A nanobody against phosphoribosyl-ATP pyrophosphatase

The target is phosphoribosyl-ATP pyrophosphatase from Alphaproteobacteria, an enzyme of histidine biosynthesis.

Target sequence: MDTLARLEQVIAERRSASPDSSYVAKLNAKGIEAVAQKVGEEAVETIIAALSESREEVIGESADLIFHLLVLLQSRRIKLSEVMEELDRREGTSGLEEKASRKDN

Starting nanobody: QVQLQESGGGLVQPGGSLRLSCAASGLDLDHYILSWYRQAPGKERELVATTRLGDVFTQYADSVKGRFTISRDNAKNTVSLQMNSLKPEDTAVYYCNLVSRRRRDGPNYWGQGTQVTVSS

A model of the two together, with the target as the first chain:
């Protein structure tokens, strides 16, 4: 099981944990607005790291961004696989096949 | 202005348990990497346990895996180390350590230390 799938499972499991002992539970208890704010904050920190900080800072901030995006997706009951499938559809071959398969013309 | 206060150390027999606590004032634990270190007489300080993003990313020294558990209590703004199945080699001064998740955000904070003695 790859790292993102493992994290997705952990985040789902921690949703029902006590906010006193779990960061994920605490963040979710604050609501989607707090989760969304964290995603925005980490995105900005990633930009700052890319423009003016070390490779290690970029990696660290990128990891934080990805993690919080997974929390956001879970809070909206969206699986990471759904996002990956959408990216696959946007690749030229998948998009062309979808258009070619329409029969209502 | 930031203060870390460890407590819970003491003398215990082999096989026993202790729970160390680190009370943090003046800061929000969500912004820090939380760690416990220890230093035995005549030895260098070593990492015992560390956790990042709360309970999600946690690592332990091989010598304590399965026996020690790092945890946090958000309501009390405390970090704890539950130490079970203690051995004489666990005898050391234990230190709480908080490091900003981002280097530019601030300094590395250390507690004063609490003595743990496991007598055979």
């Amino acid at each position: 099981m790859d790292t993102l799938a493992r994290l997705e499972q952990v985040i789902a499991e921690r949703r029902s944990a006590s906010p006193d002992s779990s960061y994920v539970a605490k963040l979710n208890a604050k609501g989607i607005e707090a989760v969304a704010q964290k995603v925005g904050e980490e995105a900005v920190e990633t930009i700052i790291a890319a423009l003016s900080e070390s490779r290690e800072e970029v990696i660290g901030e990128s990891a934080d961004l990805i993690f919080h995006l997974l929390v956001l997706l879970q809070s909206r009951r969206i699986k990471l696989s759904e996002v990956m499938e959408e990216l696959d559809r946007r690749e030229g071959t998948s998009g062309l096949e979808e258009k070619a398969s329409r029969k209502d013309n | 202005q930031v203060q870390l206060q460890e407590s819970g150390g003491g003398l215990v027999q082999p096989g026993g348990s202790l729970r160390l606590s680190c009370a943090a004032s003046g800061l929000d634990l969500d912004h820090y990497i939380l760690s416990w270190y220890r230093q035995a007489p005549g030895k260098e300080r070593e990492l015992v346990a560390t956790t990042r993003l709360g309970d999600v990313f946690t690592q332990y020294a091989d010598s304590v895996k399965g026996r020690f558990t790092i945890s946090r209590d958000n309501a009390k703004n405390t970090v704890s180390l539950q130490m079970n199945s203690l051995k004489p080699e666990d005898t050391a001064v234990y230190y709480c350590n908080l490091v900003s998740r981002r280097r530019r955000d601030g300094p590395n904070y250390w507690g004063q230390g609490t003595q743990v003695t496991v007598s055979s």

The site is mostly helical. One part is hydrophobic (Leu7, Val10, Tyr23, Val24, Phe67), bordered by Arg14, Lys26 and a loop running from Pro19 to Ser22. The other is acidic (Glu42, Glu45, Glu53, Glu57, Glu61, Asp64). The starting nanobody meets the first mainly through CDR2 and the second through CDR3.

Structures and outcomes here come from computation rather than measurement. Numbering is sequential along each chain, not by an antibody scheme. Every replacement is in the binder, and each variant is compared with the working design, the best found up to that point.

1. Once R102S is made, the predicted interaction with the target is undermined. Binder Arg102, in CDR3, forms salt bridges with target Glu42, Glu45 and Glu61. The variant has no reliable pose, but a short, neutral serine presumably cannot span these carboxylates or offset their charge. The starting nanobody remains the working design.

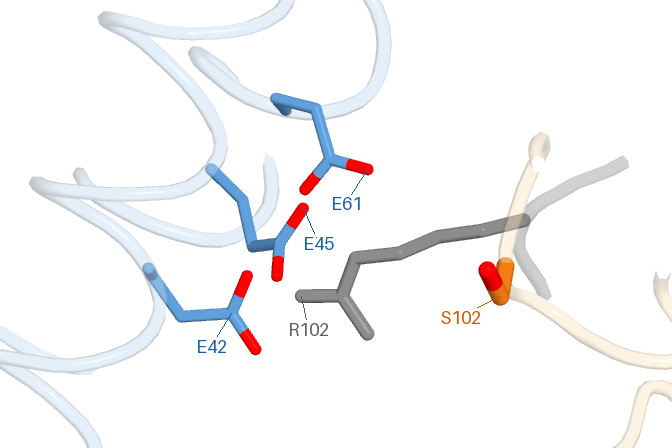
R102S laid onto the earlier pose near target Glu42, Glu45 and Glu61, with the old side chain gray, the new one orange and target residues blue. These views use one predicted model apiece and draw its polar contacts as dashes; the discussion ignores those that don't recur across predictions.

2. The modelled interaction between the target and the R52N variant suffers. Binder Arg52, in CDR2, only grazes target Asp64, and the variant cannot be placed with confidence. So slight a contact explains little, though losing a positive charge near an acidic surface may matter. Arg52 stays.

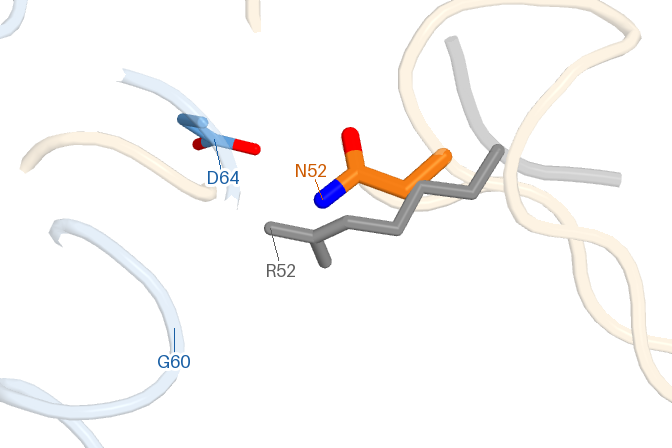
R52N with target Gly60 and Asp64.

3. If we introduce D30E/R102L, what we see predicted is much looser binding. Binder Asp30, in CDR1, rests against target Tyr23 and pairs with Lys26. Glutamate keeps that charge on a longer arm, while leucine removes the charge at binder position 102. With no dependable pose, the blame cannot be divided, and neither is kept.

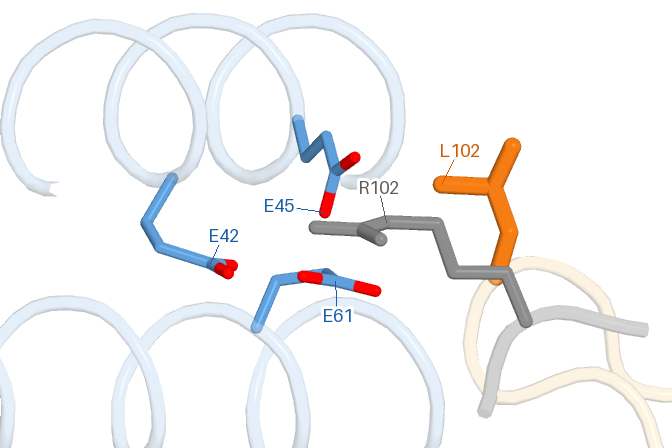
R102L with target Glu42, Glu45 and Glu61.

4. Carrying D30F, the binder is expected to bind far worse than the working design. Its placement is uncertain. Phenylalanine might in principle stack against target Tyr23, but it cannot form a salt bridge with Lys26. This single replacement suggests that the small acid suits the spot better than an aromatic ring, and Asp30 is retained.

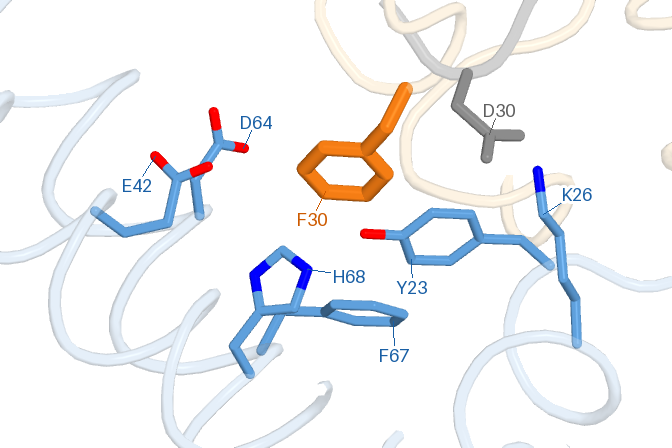
D30F with target residues including Tyr23 and Lys26.

5. The short version for L53V/V56R/R103S: much worse predicted binding. Binder Leu53 and Val56 both lie against target Phe67, while Arg103 just brushes target Glu57. No convincing pose emerges. Shortening one hydrophobic side chain and charging the other could spoil the packing around Phe67, though no replacement is isolated. All are discarded.

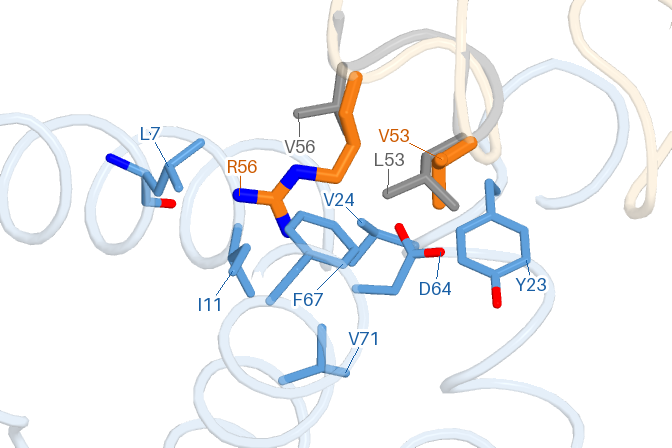
V56R and L53V laid onto the earlier pose near target Tyr23, Val24 and Phe67.

6. With the working design as the baseline, V56K/R101I/R104N sharply lowers predicted affinity. Binder Arg101 pairs with target Glu42 and Asp64, despite the like charge of nearby Lys38, and binder Arg104 pairs with target Glu45 and Glu53. The variant, whose pose is unresolved, removes both arginines and puts a charge where Val56 meets target Phe67. Any of these could be costly, and none is adopted.

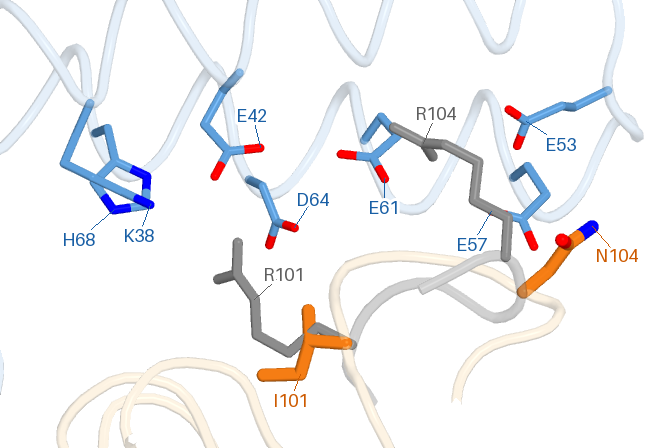
R101I and R104N laid onto the earlier pose near target Glu42, Glu53 and Asp64.

7. Once D55N/F57Y/R102T is made, the predicted interaction is severely undermined. Binder Asp55 forms a salt bridge with target Arg14 and hydrogen bonds with Ser22 and the Tyr23 backbone. Binder Phe57 lies against target Leu7 and Phe67. Chemically, the variant neutralizes positions 55 and 102 and adds a hydroxyl at a hydrophobic contact. It yields no trustworthy pose to tell these effects apart and is dropped.

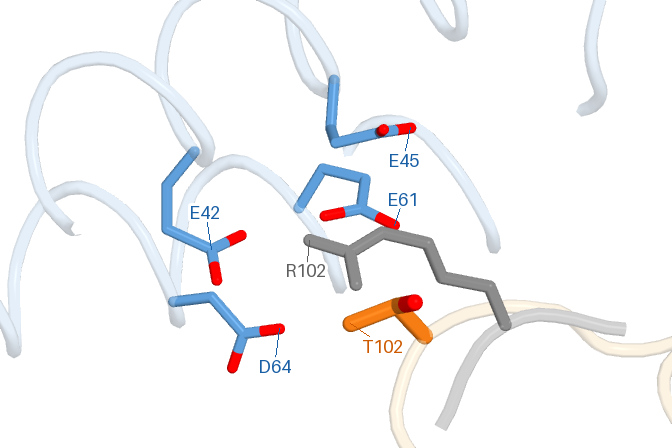
R102T laid onto the earlier pose near target Glu42, Glu45, Glu61 and Asp64.

8. The computed interaction between the target and the L53F/F57V/R102V variant suffers badly. The binder gains a ring at position 53 and loses one at 57, both beside target Phe67, and it cannot be docked with confidence. Since Arg102 is also removed, this says little about an aromatic residue at 53. The working design is unchanged.

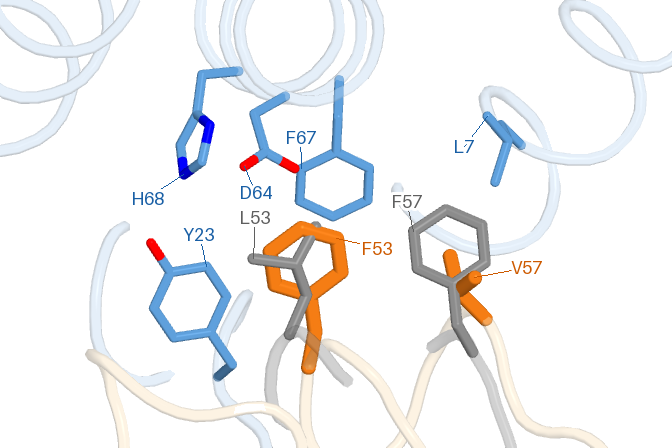
L53F and F57V with target Leu7, Tyr23 and Phe67.

9. If we introduce V56M/R103Q/D105R, what we see predicted is tighter binding. Where binder Val56 packs only against target Phe67, the longer, flexible methionine also reaches Val10 and Val24. Binder Gln103 settles against target Glu57, which the arginine hardly touches. Binder Asp105 has no lasting contact, whereas Arg105 forms a salt bridge with target Glu45. Fuller hydrophobic packing and better charge matching may both contribute, and all three replacements enter the working design.

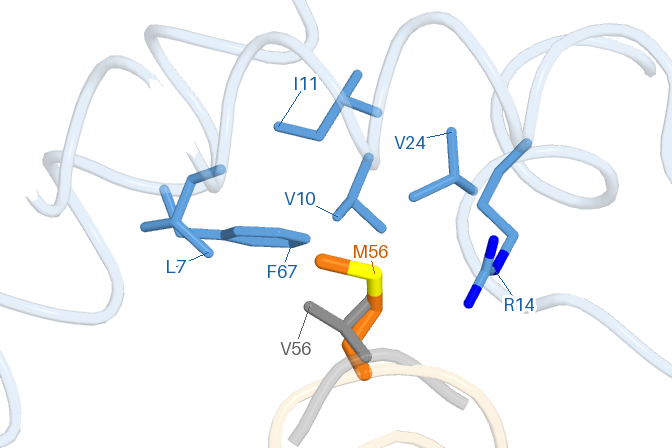
V56M with target residues including Val10, Val24 and Phe67.

10. Carrying R52W/R102S, the binder is predicted to bind worse than the new working design. Binder Arg52 now forms a salt bridge with target Asp64, so both replacements remove a partner for the acidic surface. The pose is uncertain, and because R102S is already unfavorable alone in variant 1, the effect of tryptophan is unknown. Both arginines stay.

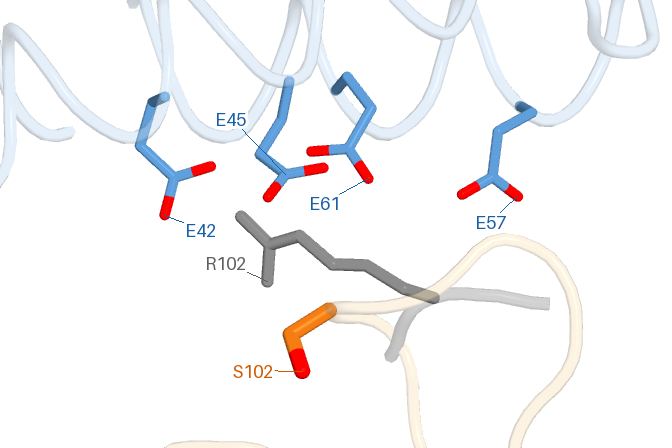
R102S laid onto the earlier pose near target Glu42, Glu45, Glu57 and Glu61.

11. The short version for D30Y/R102Y: the prediction is far weaker binding. Tyrosine can form hydrogen bonds, but it supplies neither the negative charge facing target Lys26 nor the positive charge facing Glu42, Glu45 and Glu61. No reliable pose is available to confirm this reading, and the pair is set aside.

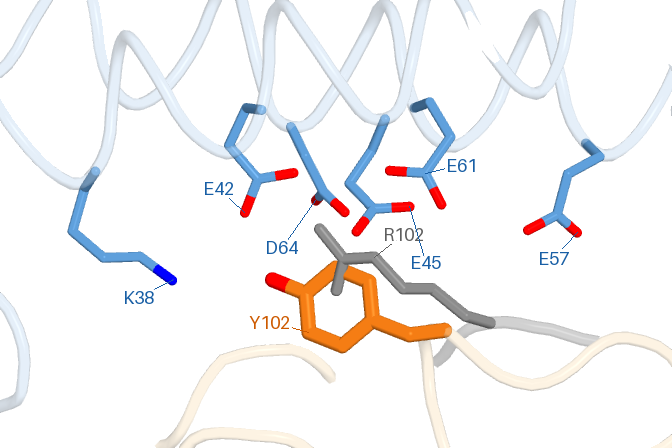
R102Y laid onto the earlier pose near target Glu42, Glu45 and Glu61.

12. With the working design as the baseline, D30R/F57V/R102Y greatly lowers predicted affinity. Binder Arg30 would bring a like charge toward target Lys26, Val57 offers less surface to target Leu7 and Phe67, and Arg102 is again missing. These are plausible costs only, since the variant finds no well-defined placement. Nothing is carried forward.

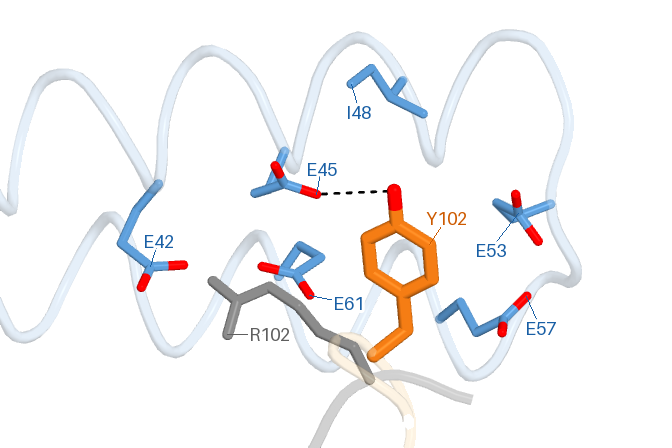
R102Y with target residues including Glu42, Glu45 and Glu61.

13. Once L34S is made, the predicted interaction is strengthened. Neither leucine nor serine at this CDR1 position makes steady contact with the target. Elsewhere, binder Asn74 gains a hydrogen bond to the backbone of target Asp20, binder Arg104 packs against target Glu57, and binder Arg72 no longer sits close to the like charge of target Lys26. The effect appears indirect, perhaps a shift in how the loops sit. Ser34 joins the working design.

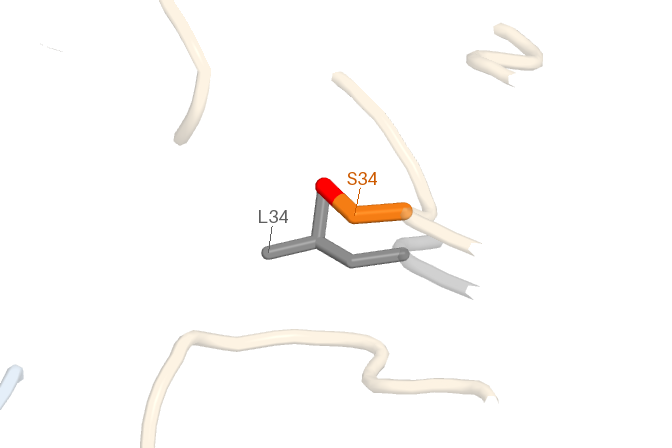
L34S, with no target residue close enough to be drawn.

14. The modelled interaction between the target and the L53Y/P107G variant benefits. Binder Leu53 by now touches target Tyr23 and Phe67. Tyrosine keeps these contacts, extends to His68 and Asp64, and hydrogen bonds to Asp64, which suits a spot where hydrophobic and acidic surfaces meet. Binder position 107 makes no steady contact before or after, but glycine may loosen CDR3, where Arg104 leaves target Glu57 for Glu45 and Ile48. Both replacements are kept, their separate shares unknown.

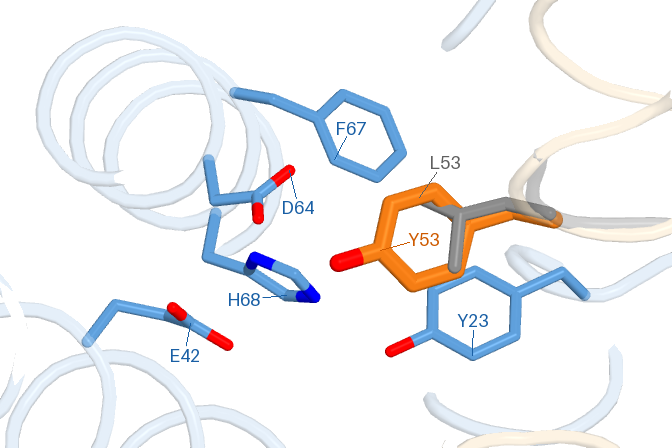
L53Y with target Tyr23, Asp64, Phe67 and His68.

15. If we introduce D55F, what we see predicted is much looser binding. The ring packs against target Arg14, Ser22, Tyr23 and Val24, while binder Met56 trades target Val24 for Ile11. Gone are the aspartate's salt bridge with Arg14 and its hydrogen bonds to Arg14, Ser22 and the Tyr23 backbone. Added packing apparently cannot make up for this polar network, so Asp55 stays.

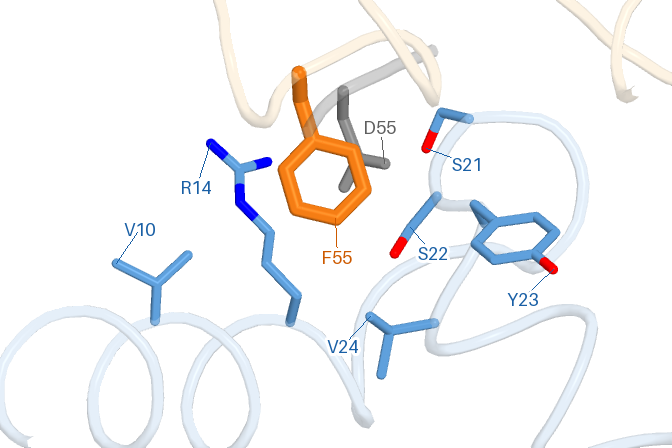
D55F with target Arg14, Ser22, Tyr23 and Val24.

16. Carrying Y53N/R102Y/Q103L, the binder is expected to bind far worse than the working design. Binder Asn53 retains only target Tyr23, and Tyr102 leans on target Glu45 without any salt bridge. Binder Leu103 adds packing on target Ile48 and Ala49 and a backbone hydrogen bond to Glu45, but Arg104 loses its salt bridges and Met56 loses target Val24. The losses seem to outweigh whatever leucine offers, and the set is rejected.

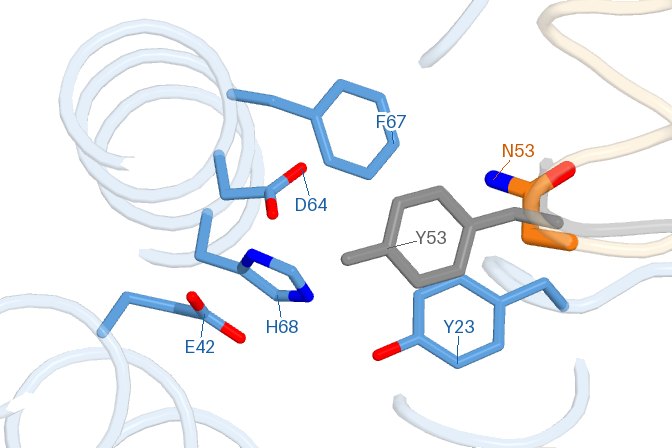
Y53N with target Tyr23, Asp64, Phe67 and His68.

17. The short version for F57T/R102K: binding is expected to be much worse. Binder Lys102 keeps salt bridges with target Glu42 and Glu61 and exchanges the one with Glu45 for Asp64. Binder Thr57 loses the packing on target Leu7 and Phe67 altogether. The missing ring is the more obvious suspect, but lysine is not tested alone and may be a poor substitute for arginine. Neither is retained.

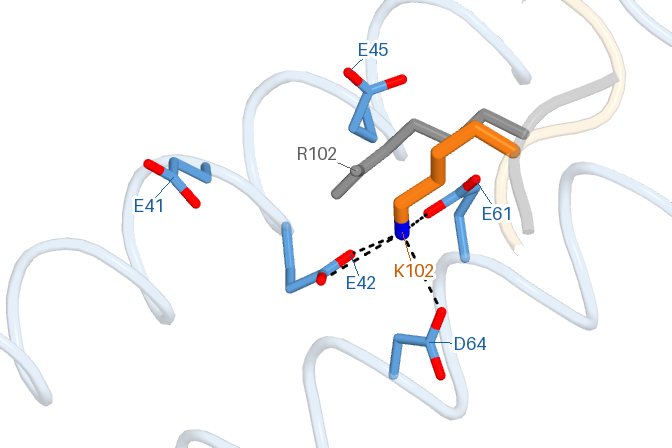
R102K with target Glu42, Glu45, Glu61 and Asp64.

18. With the working design as the baseline, Y53V steeply lowers predicted affinity. Valine touches only target Tyr23, giving up Asp64, Phe67 and His68. Binder Arg52 gains contacts with target Gly60, Glu61 and Asp64, but binder Asp55 and Asn74 lose hydrogen bonds to the target loop. This isolated replacement suggests that the reach of Tyr53 helps seat its neighbors too, and tyrosine stays.

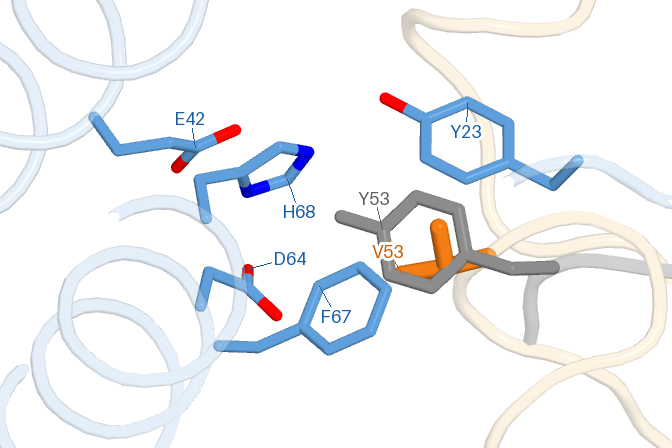
Y53V with target Tyr23, Asp64, Phe67 and His68.

19. Once Y53W/M56Y is made, the predicted interaction is heavily undermined. Binder Trp53 still packs against target Tyr23, Phe67 and His68 but loses Asp64, including the hydrogen bond. Binder Tyr56 keeps the methionine's partners and adds target Arg14. The lost hydrogen bond or the strain of fitting bulkier rings could be responsible, though the contacts do not settle it. The working design stands.

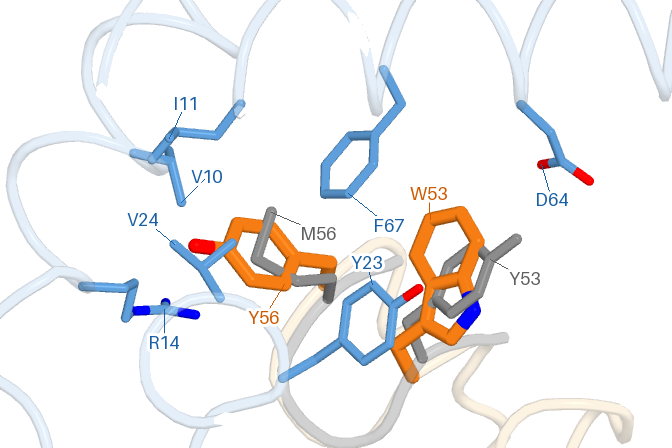
M56Y and Y53W with target Val10, Arg14, Tyr23, Val24, Asp64 and Phe67.

The best design overall is variant 14, which carries L34S/L53Y/V56M/R103Q/D105R/P107G. It is predicted to bind far better than the starting nanobody, and its interface is modelled with confidence.

Final sequence: QVQLQESGGGLVQPGGSLRLSCAASGLDLDHYISSWYRQAPGKERELVATTRYGDMFTQYADSVKGRFTISRDNAKNTVSLQMNSLKPEDTAVYYCNLVSRRQRRGGNYWGQGTQVTVSS

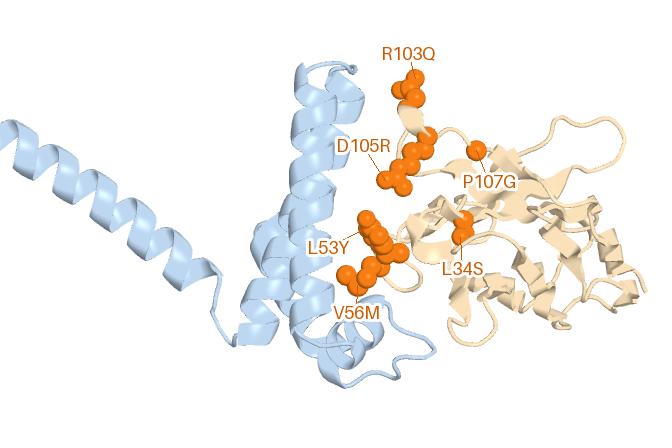
The final complex, with the target pale blue, the binder pale orange and the side chains that differ from the start as orange spheres.

Around target Phe67, the predictions favor a fitted hydrophobic surface from CDR2: Met56 reaching target Val10 and Val24, Phe57 covering target Leu7, and Tyr53 combining ring packing with a hydrogen bond to target Asp64. At the polar border they favor aspartate at binder positions 30 and 55, facing target Lys26 and Arg14 respectively, while framework Asn74 holds the backbone of the target loop. Over the acidic surface they favor arginines, with direct evidence at binder positions 52 and 102 and support only from combined replacements at 101, 104 and 105. Ser34 appears to help indirectly, while Gln103 and Gly107 are never tested alone.

The predictions argue against neutralizing Arg52 or Arg102, replacing either aspartate with an aromatic ring, and shrinking Tyr53. Less directly, they disfavor a charge at binder position 56, a small residue at 57, and larger rings at 53 and 56 together.